Mutations in a minibinder against a MarR-type HTH protein

The target was an HTH marR-type domain-containing protein from Alphaproteobacteria.

Target sequence: MEIVALWQKHAALQYSFASYAARRMKLGLTEIACLEQIQVRGPLTPKEIGQHLNLRSGSVTALIDRLEFKGFVERTRRRDDRRSLRVGLTENAFVAAENDMIPLARTLSQIAGSKSTREREVIETFLSQVNDQLQARCVGKKRSGK

Starting binder sequence: MLDFEQFSSNYQARIYAEAFEAAEEAAERGDERAREILERGEEVLRRLEESNSDELDREFWSVGYEAFLNKIAQQ

The predicted pose of the binder on its target:
Amino acid sequence: MEIVALWQKHAALQYSFASYAARRMKLGLTEIACLEQIQVRGPLTPKEIGQHLNLRSGSVTALIDRLEFKGFVERTRRRDDRRSLRVGLTENAFVAAENDMIPLARTLSQIAGSKSTREREVIETFLSQVNDQLQARCVGKKRSGK
Amino acid sequence: MLDFEQFSSNYQARIYAEAFEAAEEAAERGDERAREILERGEEVLRRLEESNSDELDREFWSVGYEAFLNKIAQQ
């Protein structure tokens, strides 16, 4: 199996798993994607959430409101920074993630830890290059050169 | 360290701070990945003290997530 074909199969499986986990948490796929962005990147502003999820500002507000109502996120303000309100994960988000999301992350982290340093470097380089290509295509390049 | 005072009112911040503490204990036991995570975190904090930036702040949170992953791998 070619690496690209295997990665495409992986992407289809990740979508299936996200759907499965979202259903069990009574969330939609966009809601799960939002929680994952905050987990990886830390608490995010609404603007950052919209950028990463390719959502308009009205949709972002509604998404955050739904997640806050369900008890998965909380809005916080930095005491010395009135410019940004950030959205971070609650305890309930971590408790809920223990059903499906965290067990997978634990197993994948153990698999990664079982690789040699050289093996991890190769895998990290490949995944970083894939991430760069996806980001360049999804986030847009309107701020480039002209 | 001014960066972590903001974390006291945020559950996620406390979890990642605890993950850094776990990484310190793991590094004392010889966990090489924990040591690497801590070294990167210390470097980012040093740079934040010199020049606060959103990019460095995001990098620090990302290191916190790596510490969290390392911690749960030990469970």
């Amino acid at each position: 199996m070619e690496i690209v074909a295997l990665w495409q199969k992986h992407a289809a499986l990740q979508y299936s798993f996200a759907s499965y986990a979202a259903r069990r948490m009574k969330l939609g796929l966009t809601e799960i994607a939002c929680l994952e962005q905050i987990q990886v990147r830390g608490p995010l502003t609404p603007k950052e959430i919209g950028q990463h999820l390719n959502l308009r500002s009205g949709s972002v507000t509604a998404l955050i409101d739904r997640l806050e109502f369900k008890g998965f996120v909380e809005r916080t303000r930095r005491r010395d920074d009135r410019r940004s309100l950030r959205v971070g994960l609650t305890e309930n988000a971590f408790v809920a993630a223990e059903n499906d999301m965290i067990p997978l992350a634990r197993t994948l982290s153990q698999i990664a830890g079982s690789k040699s340093t050289r093996e991890r470097e190769v895998i990290e380089t490949f995944l970083s290059q894939v991430n760069d290509q996806l980001q360049a295509r999804c986030v847009g390049k309107k701020r480039s050169g002209k | 360290m001014l960066d972590f005072e903001q974390f006291s009112s945020n559950y996620q911040a406390r979890i990642y701070a605890e993950a850094f503490e776990a990484a310190e204990e793991a590094a004392e036991r010889g966990d090489e990945r924990a040591r690497e995570i801590l070294e990167r975190g210390e470097e980012v904090l040093r740079r934040l003290e010199e020049s606060n930036s959103d990019e460095l702040d995001r990098e620090f949170w990302s290191v916190g997530y790596e510490a969290f992953l390392n911690k749960i791998a030990q469970q």

All structures here were predicted, and every statement about binding was computed from their interfaces rather than measured.

The first mutant, Y65H, replaced a tyrosine in the binder's third helix that lay against target Gln39 and Val40. It was predicted to be harmless, and the starting sequence remained the working design. Histidine touched both residues, suggesting that a smaller ring could cover this patch.

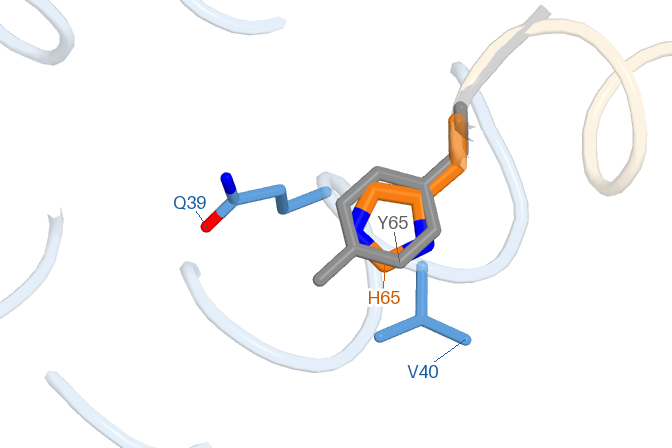
Y65H beside target Gln39 and Val40, with the old side chain gray, the new one orange and target residues blue. Here and below, any dashes link polar atoms that lie close in one sampled model; the text goes by what most predictions agree on, which may be fewer bonds.

Y65V put valine in place of the same tyrosine. This was predicted to diminish binding and was dropped. Valine reached target Val40 but not Gln39, probably because it was too short to span the surface that either ring covered.

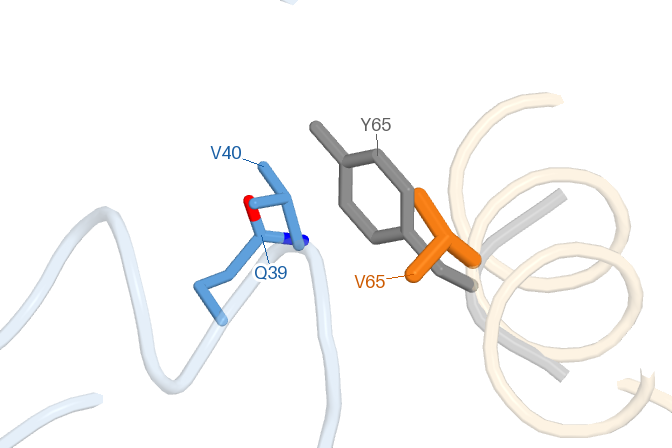
Y65V with target Gln39 and Val40.

The next mutant combined S9D and R58H. Binder Ser9, in the N-terminal loop, had no steady contact. Arg58, in the third helix, hydrogen-bonded to the backbone of target Arg41 and Pro43, touched Leu44 and formed a salt bridge with Glu48, but sat near the like charge of Arg86. The pair was expected to enhance affinity and became the working design.

Asp9 only grazed target Thr76. His58 kept the Arg41 backbone bond, packed against Arg41, Leu44 and Glu48, and hydrogen-bonded to Glu48. Binder Asp54 gained a salt bridge with target Arg86, though it also neared Glu48, and binder Ser62 bonded to the target's Val40 backbone. Removing a positive charge near Arg86 plausibly contributed, but neither mutation was tested alone.

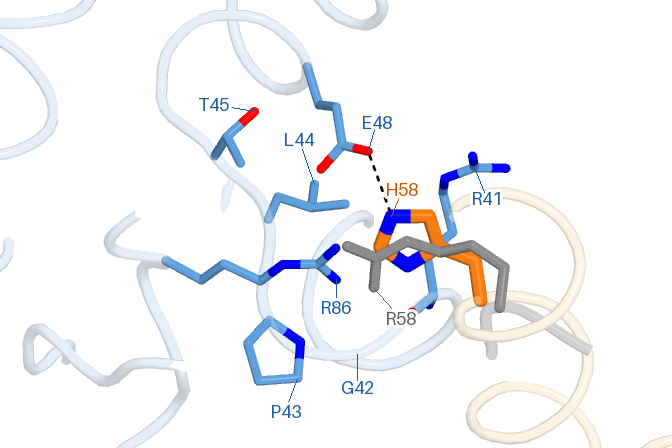
R58H with target Arg41, Pro43, Leu44, Glu48 and Arg86.

Q12L was then paired with Y65H. Binder Gln12, in the first helix, bonded to the backbone of target Ile38 and Leu89 and touched Leu89 and Phe94, while Tyr65 still covered Gln39 and Val40. Predicted binding was essentially unchanged, and neither mutation was kept. Leu12 packed against target Ile38, Gly42 and Phe94, so hydrophobic contact may have offset the lost hydrogen bonds. His65 preserved the tyrosine's contacts.

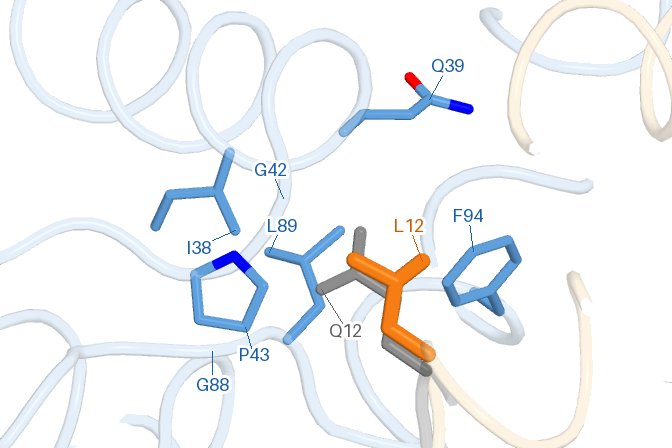
Q12L with target Ile38, Gly42, Leu89 and Phe94.

Q6F changed a binder loop glutamine that brushed target Arg79. The mutation was computed to be neutral and was set aside. Phenylalanine only skimmed Arg78 and Arg79, apparently burying little of its ring.

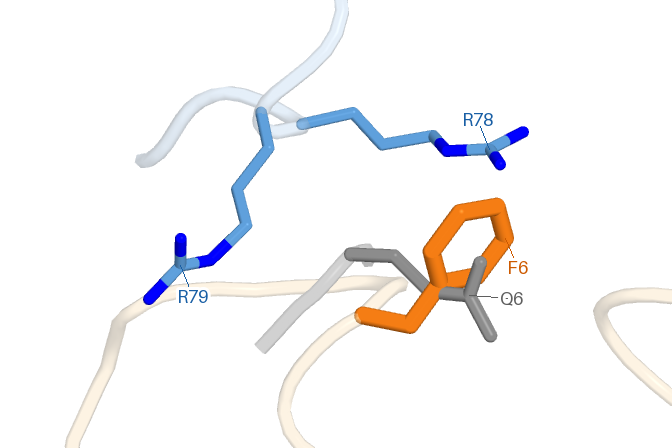
Q6F with target Arg78 and Arg79.

Binder Asn52, a loop residue hydrogen-bonded to target Arg78, was shortened in N52A. No effect on affinity was expected, and Asn52 stayed. Alanine made no steady contact, which suggested that the bond had been worth little.

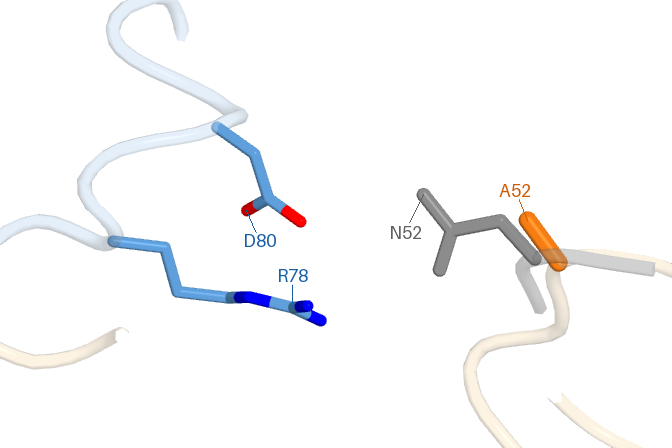
N52A with target Arg78 and Asp80.

R33M removed a positive charge in the binder's second helix that lay close to target Arg120. It was predicted to be harmless but was not adopted. Methionine packed against Arg120 without the charge repulsion, and the contacts did not explain why this brought no gain.

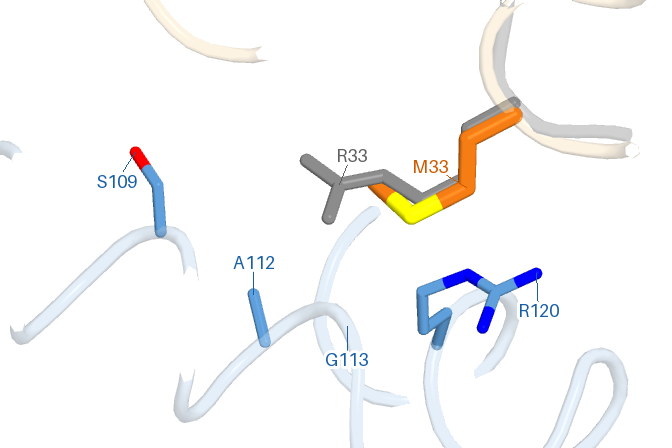
R33M with target Ser109, Ala112, Gly113 and Arg120.

E5D and I15Y came together. Binder Glu5, in the N-terminal loop, grazed target Arg79, and Ile15, in the first helix, rested on target Phe94. The mutant was expected neither to help nor to hurt, so the working design stood. Asp5 made a backbone hydrogen bond to Arg79, and Tyr15 stayed on Phe94, which seemed to accept either a branched or an aromatic neighbor.

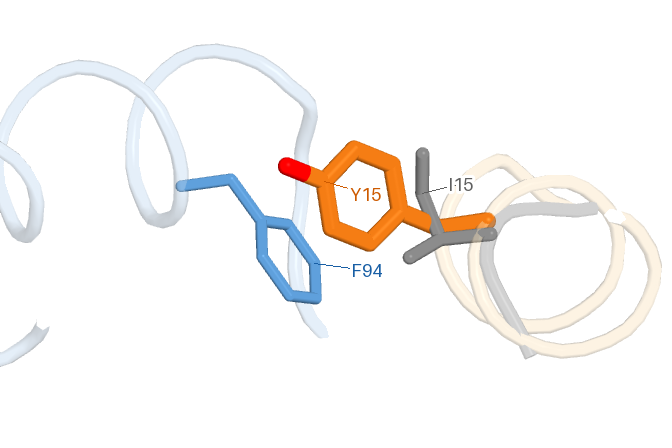
I15Y with target Phe94.

S8P placed proline in the binder's N-terminal loop, where Ser8 had no steady target contact. It was predicted to boost binding and joined the working design. Pro8 itself barely reached target Arg79, but its neighbors gained contacts. Binder Gln6 packed against target Arg78 and bonded to the Asp80 backbone, and binder Phe7 settled on target Pro43, although binder Gln12 lost its bond to the target's Leu89 backbone. Proline restricts backbone rotation and may have held the loop in a shape suited to the target.

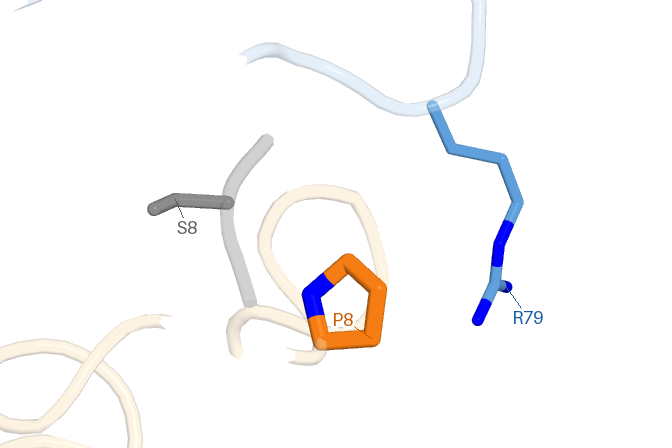
S8P with target Arg79, the old binder laid onto the new pose.

N10M altered a binder loop asparagine that lightly touched target Pro43, Glu74, Thr76, Gly88 and Leu89. Computed affinity stayed about level, and the mutation was left out. Methionine packed against Pro43, Thr76 and Gly88, and some backbone hydrogen bonds appeared elsewhere. Binder Asp54, His58 and Ser62 each lost a contact, however, perhaps canceling the gain.

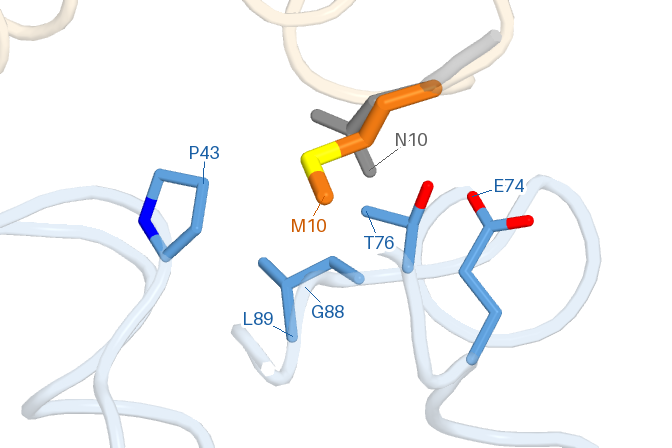
N10M with target Pro43, Thr76 and Gly88.

L69A trimmed a leucine in the binder's third helix that just reached target Ala105 and Ser109. This was predicted to be harmless and was not carried forward. Ala69 made a backbone hydrogen bond to Ser109, and the leucine side chain had probably contributed little.

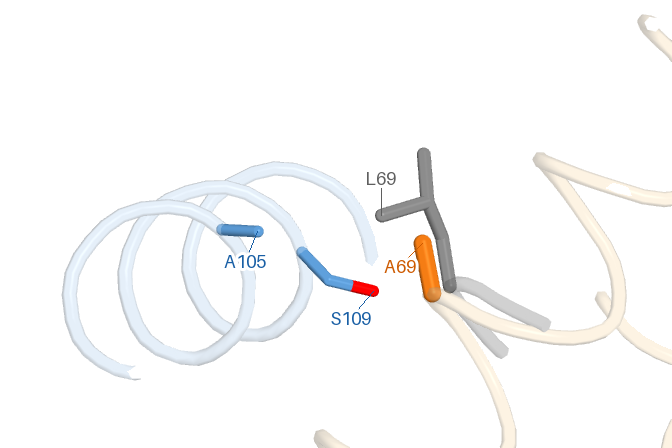
L69A with target Ala105 and Ser109.

F7R and Q75R introduced arginines near opposite ends of the binder. Phe7 had nestled among target Pro43, Thr76, Arg77, Arg78 and Arg86, and the C-terminal Gln75 had hydrogen-bonded to target Arg106. The combination was computed to be unfavorable and was discarded. Arg7 only brushed target Arg79, binder Gln6 lost its hold on target residues 78 to 80, and Arg75 sat near the like charge of Arg106. Lost aromatic packing and charge repulsion were both plausible causes, and this mutant could not separate them.

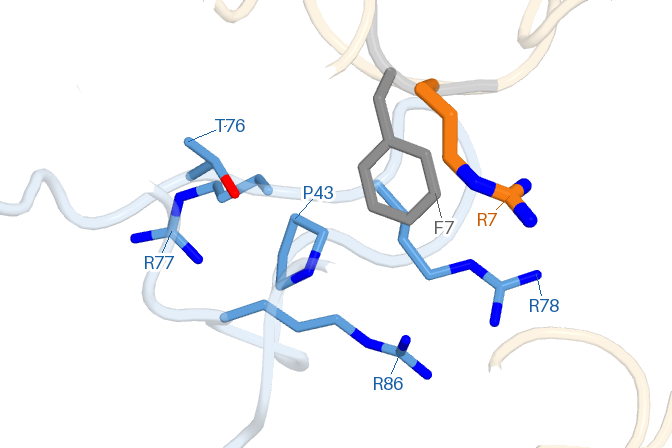
F7R with target Pro43, Thr76, Arg77, Arg78 and Arg86.

Q75N shortened the same terminal glutamine that bonded to target Arg106. Binding was predicted to hold steady, and Gln75 was retained. Asparagine made only glancing contact with Arg106 and Gln110, so the hydrogen bond appeared dispensable.

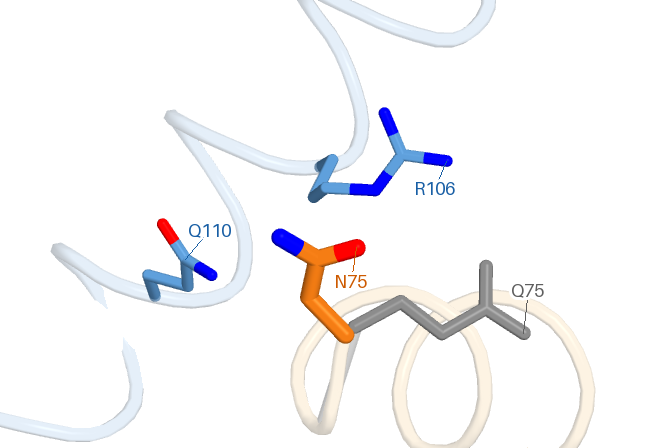
Q75N with target Arg106 and Gln110.

E32R and E36R reversed two charges in the binder's second helix, where Glu32 grazed target Thr117 and Glu36 formed a salt bridge with target Arg120. The pair was computed to be neutral and was not kept. Neither arginine made a steady contact, suggesting that this edge of the interface carried little weight.

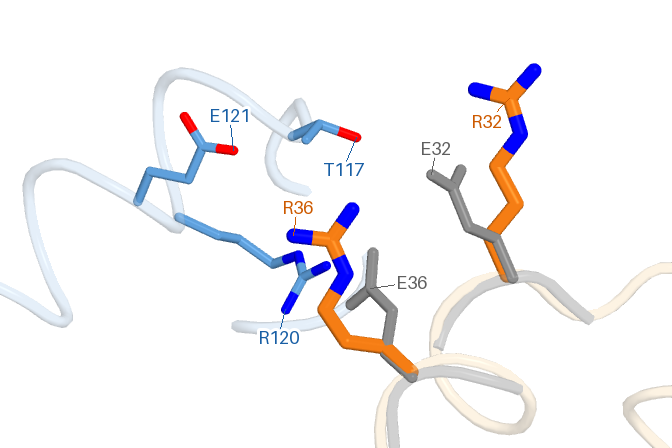
E32R and E36R with target Thr117, Arg120 and Glu121.

The following mutant carried E5Y and H58G. Binder Glu5 by then made a backbone hydrogen bond to target Arg79, and His58 lay against target Arg41, Leu44 and Glu48. Together the mutations were expected to reduce affinity, and both were dropped. Tyr5 barely touched Arg79, Gly58 only skimmed Val40 and Arg41, and binder Asp54 lost its salt bridge with target Arg86. Glycine removes side-chain packing and tends to weaken a helix, making it the likelier cause, though a role for Tyr5 was not excluded.

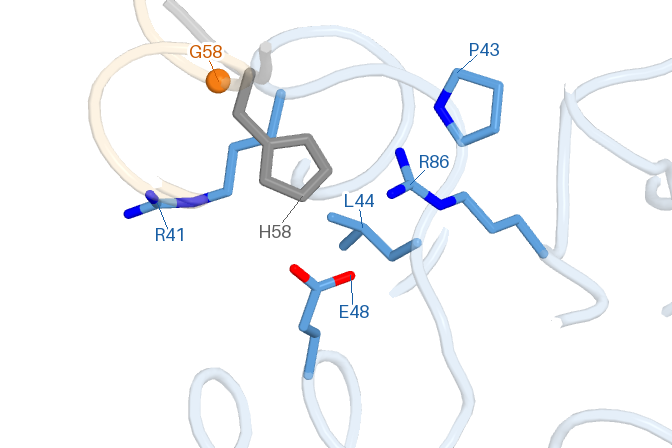
H58G with target Arg41, Pro43, Leu44, Glu48 and Arg86.

F68Y added a hydroxyl to a ring in the binder's third helix that rested on target Phe94. The change was predicted to be harmless, and Phe68 remained. Tyrosine kept the same contact, and its hydroxyl apparently found no useful partner.

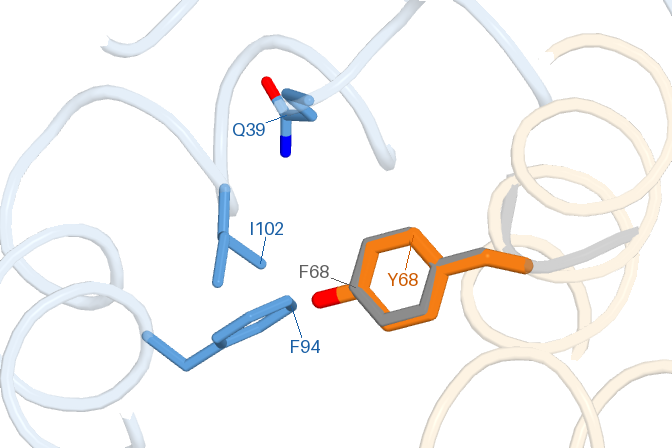
F68Y with target Gln39, Phe94 and Ile102.

W61H replaced a tryptophan in the binder's third helix that covered target Arg41, Gly42 and Pro43. It was expected to hurt binding and was rejected. Histidine touched the same residues, but binder Glu5 and Gln6 lost contacts with target Arg78, Arg79 and Asp80. The larger indole may have buried more surface and helped position the binder's N-terminal loop.

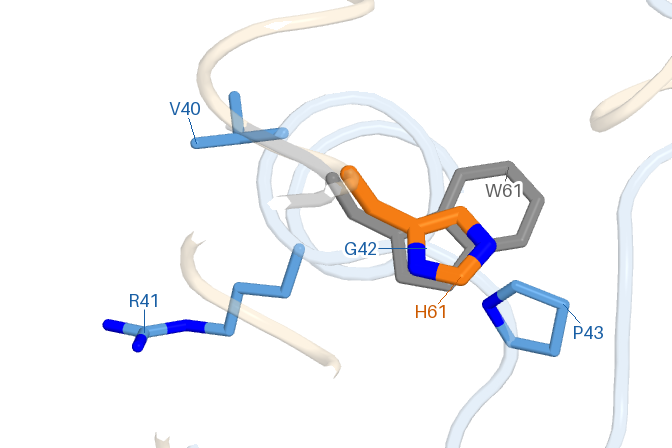
W61H with target Val40, Arg41, Gly42 and Pro43.

The best design overall carried S8P, S9D and R58H. Together these were predicted to boost binding greatly over the start, and the modelled interface was confident.

Final binder sequence: MLDFEQFPDNYQARIYAEAFEAAEEAAERGDERAREILERGEEVLRRLEESNSDELDHEFWSVGYEAFLNKIAQQ

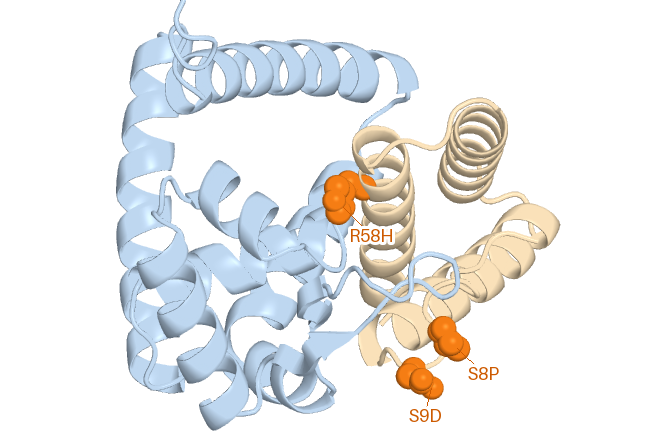
The final complex, with the target pale blue, the binder pale orange and side chains that differ from the start as orange spheres.

The predictions favored a binder whose third helix covered target residues 39 to 44 with rings: tryptophan at binder position 61, tyrosine or histidine at 65, and histidine at 58, the last supported only by double mutants. They also favored proline at 8, with the neighboring Gln6 and Phe7 lying against the target's arginine-rich loop around Arg78. Binder Asp54 and Asp57 complemented target Arg86. Binder Tyr11, Gln12, Ile15, Tyr16 and Phe68 surrounded target Phe94, and the substitutions tried at 12, 15 and 68 were tolerated.

The changes to avoid, by these predictions, were a smaller ring at binder position 61 and a short side chain at 65. Glycine at 58 and arginine at 7 or 75 were also suspect, although each appeared only alongside another mutation. The changes tried at binder positions 32, 33, 36, 52 and 69 made little difference to computed binding.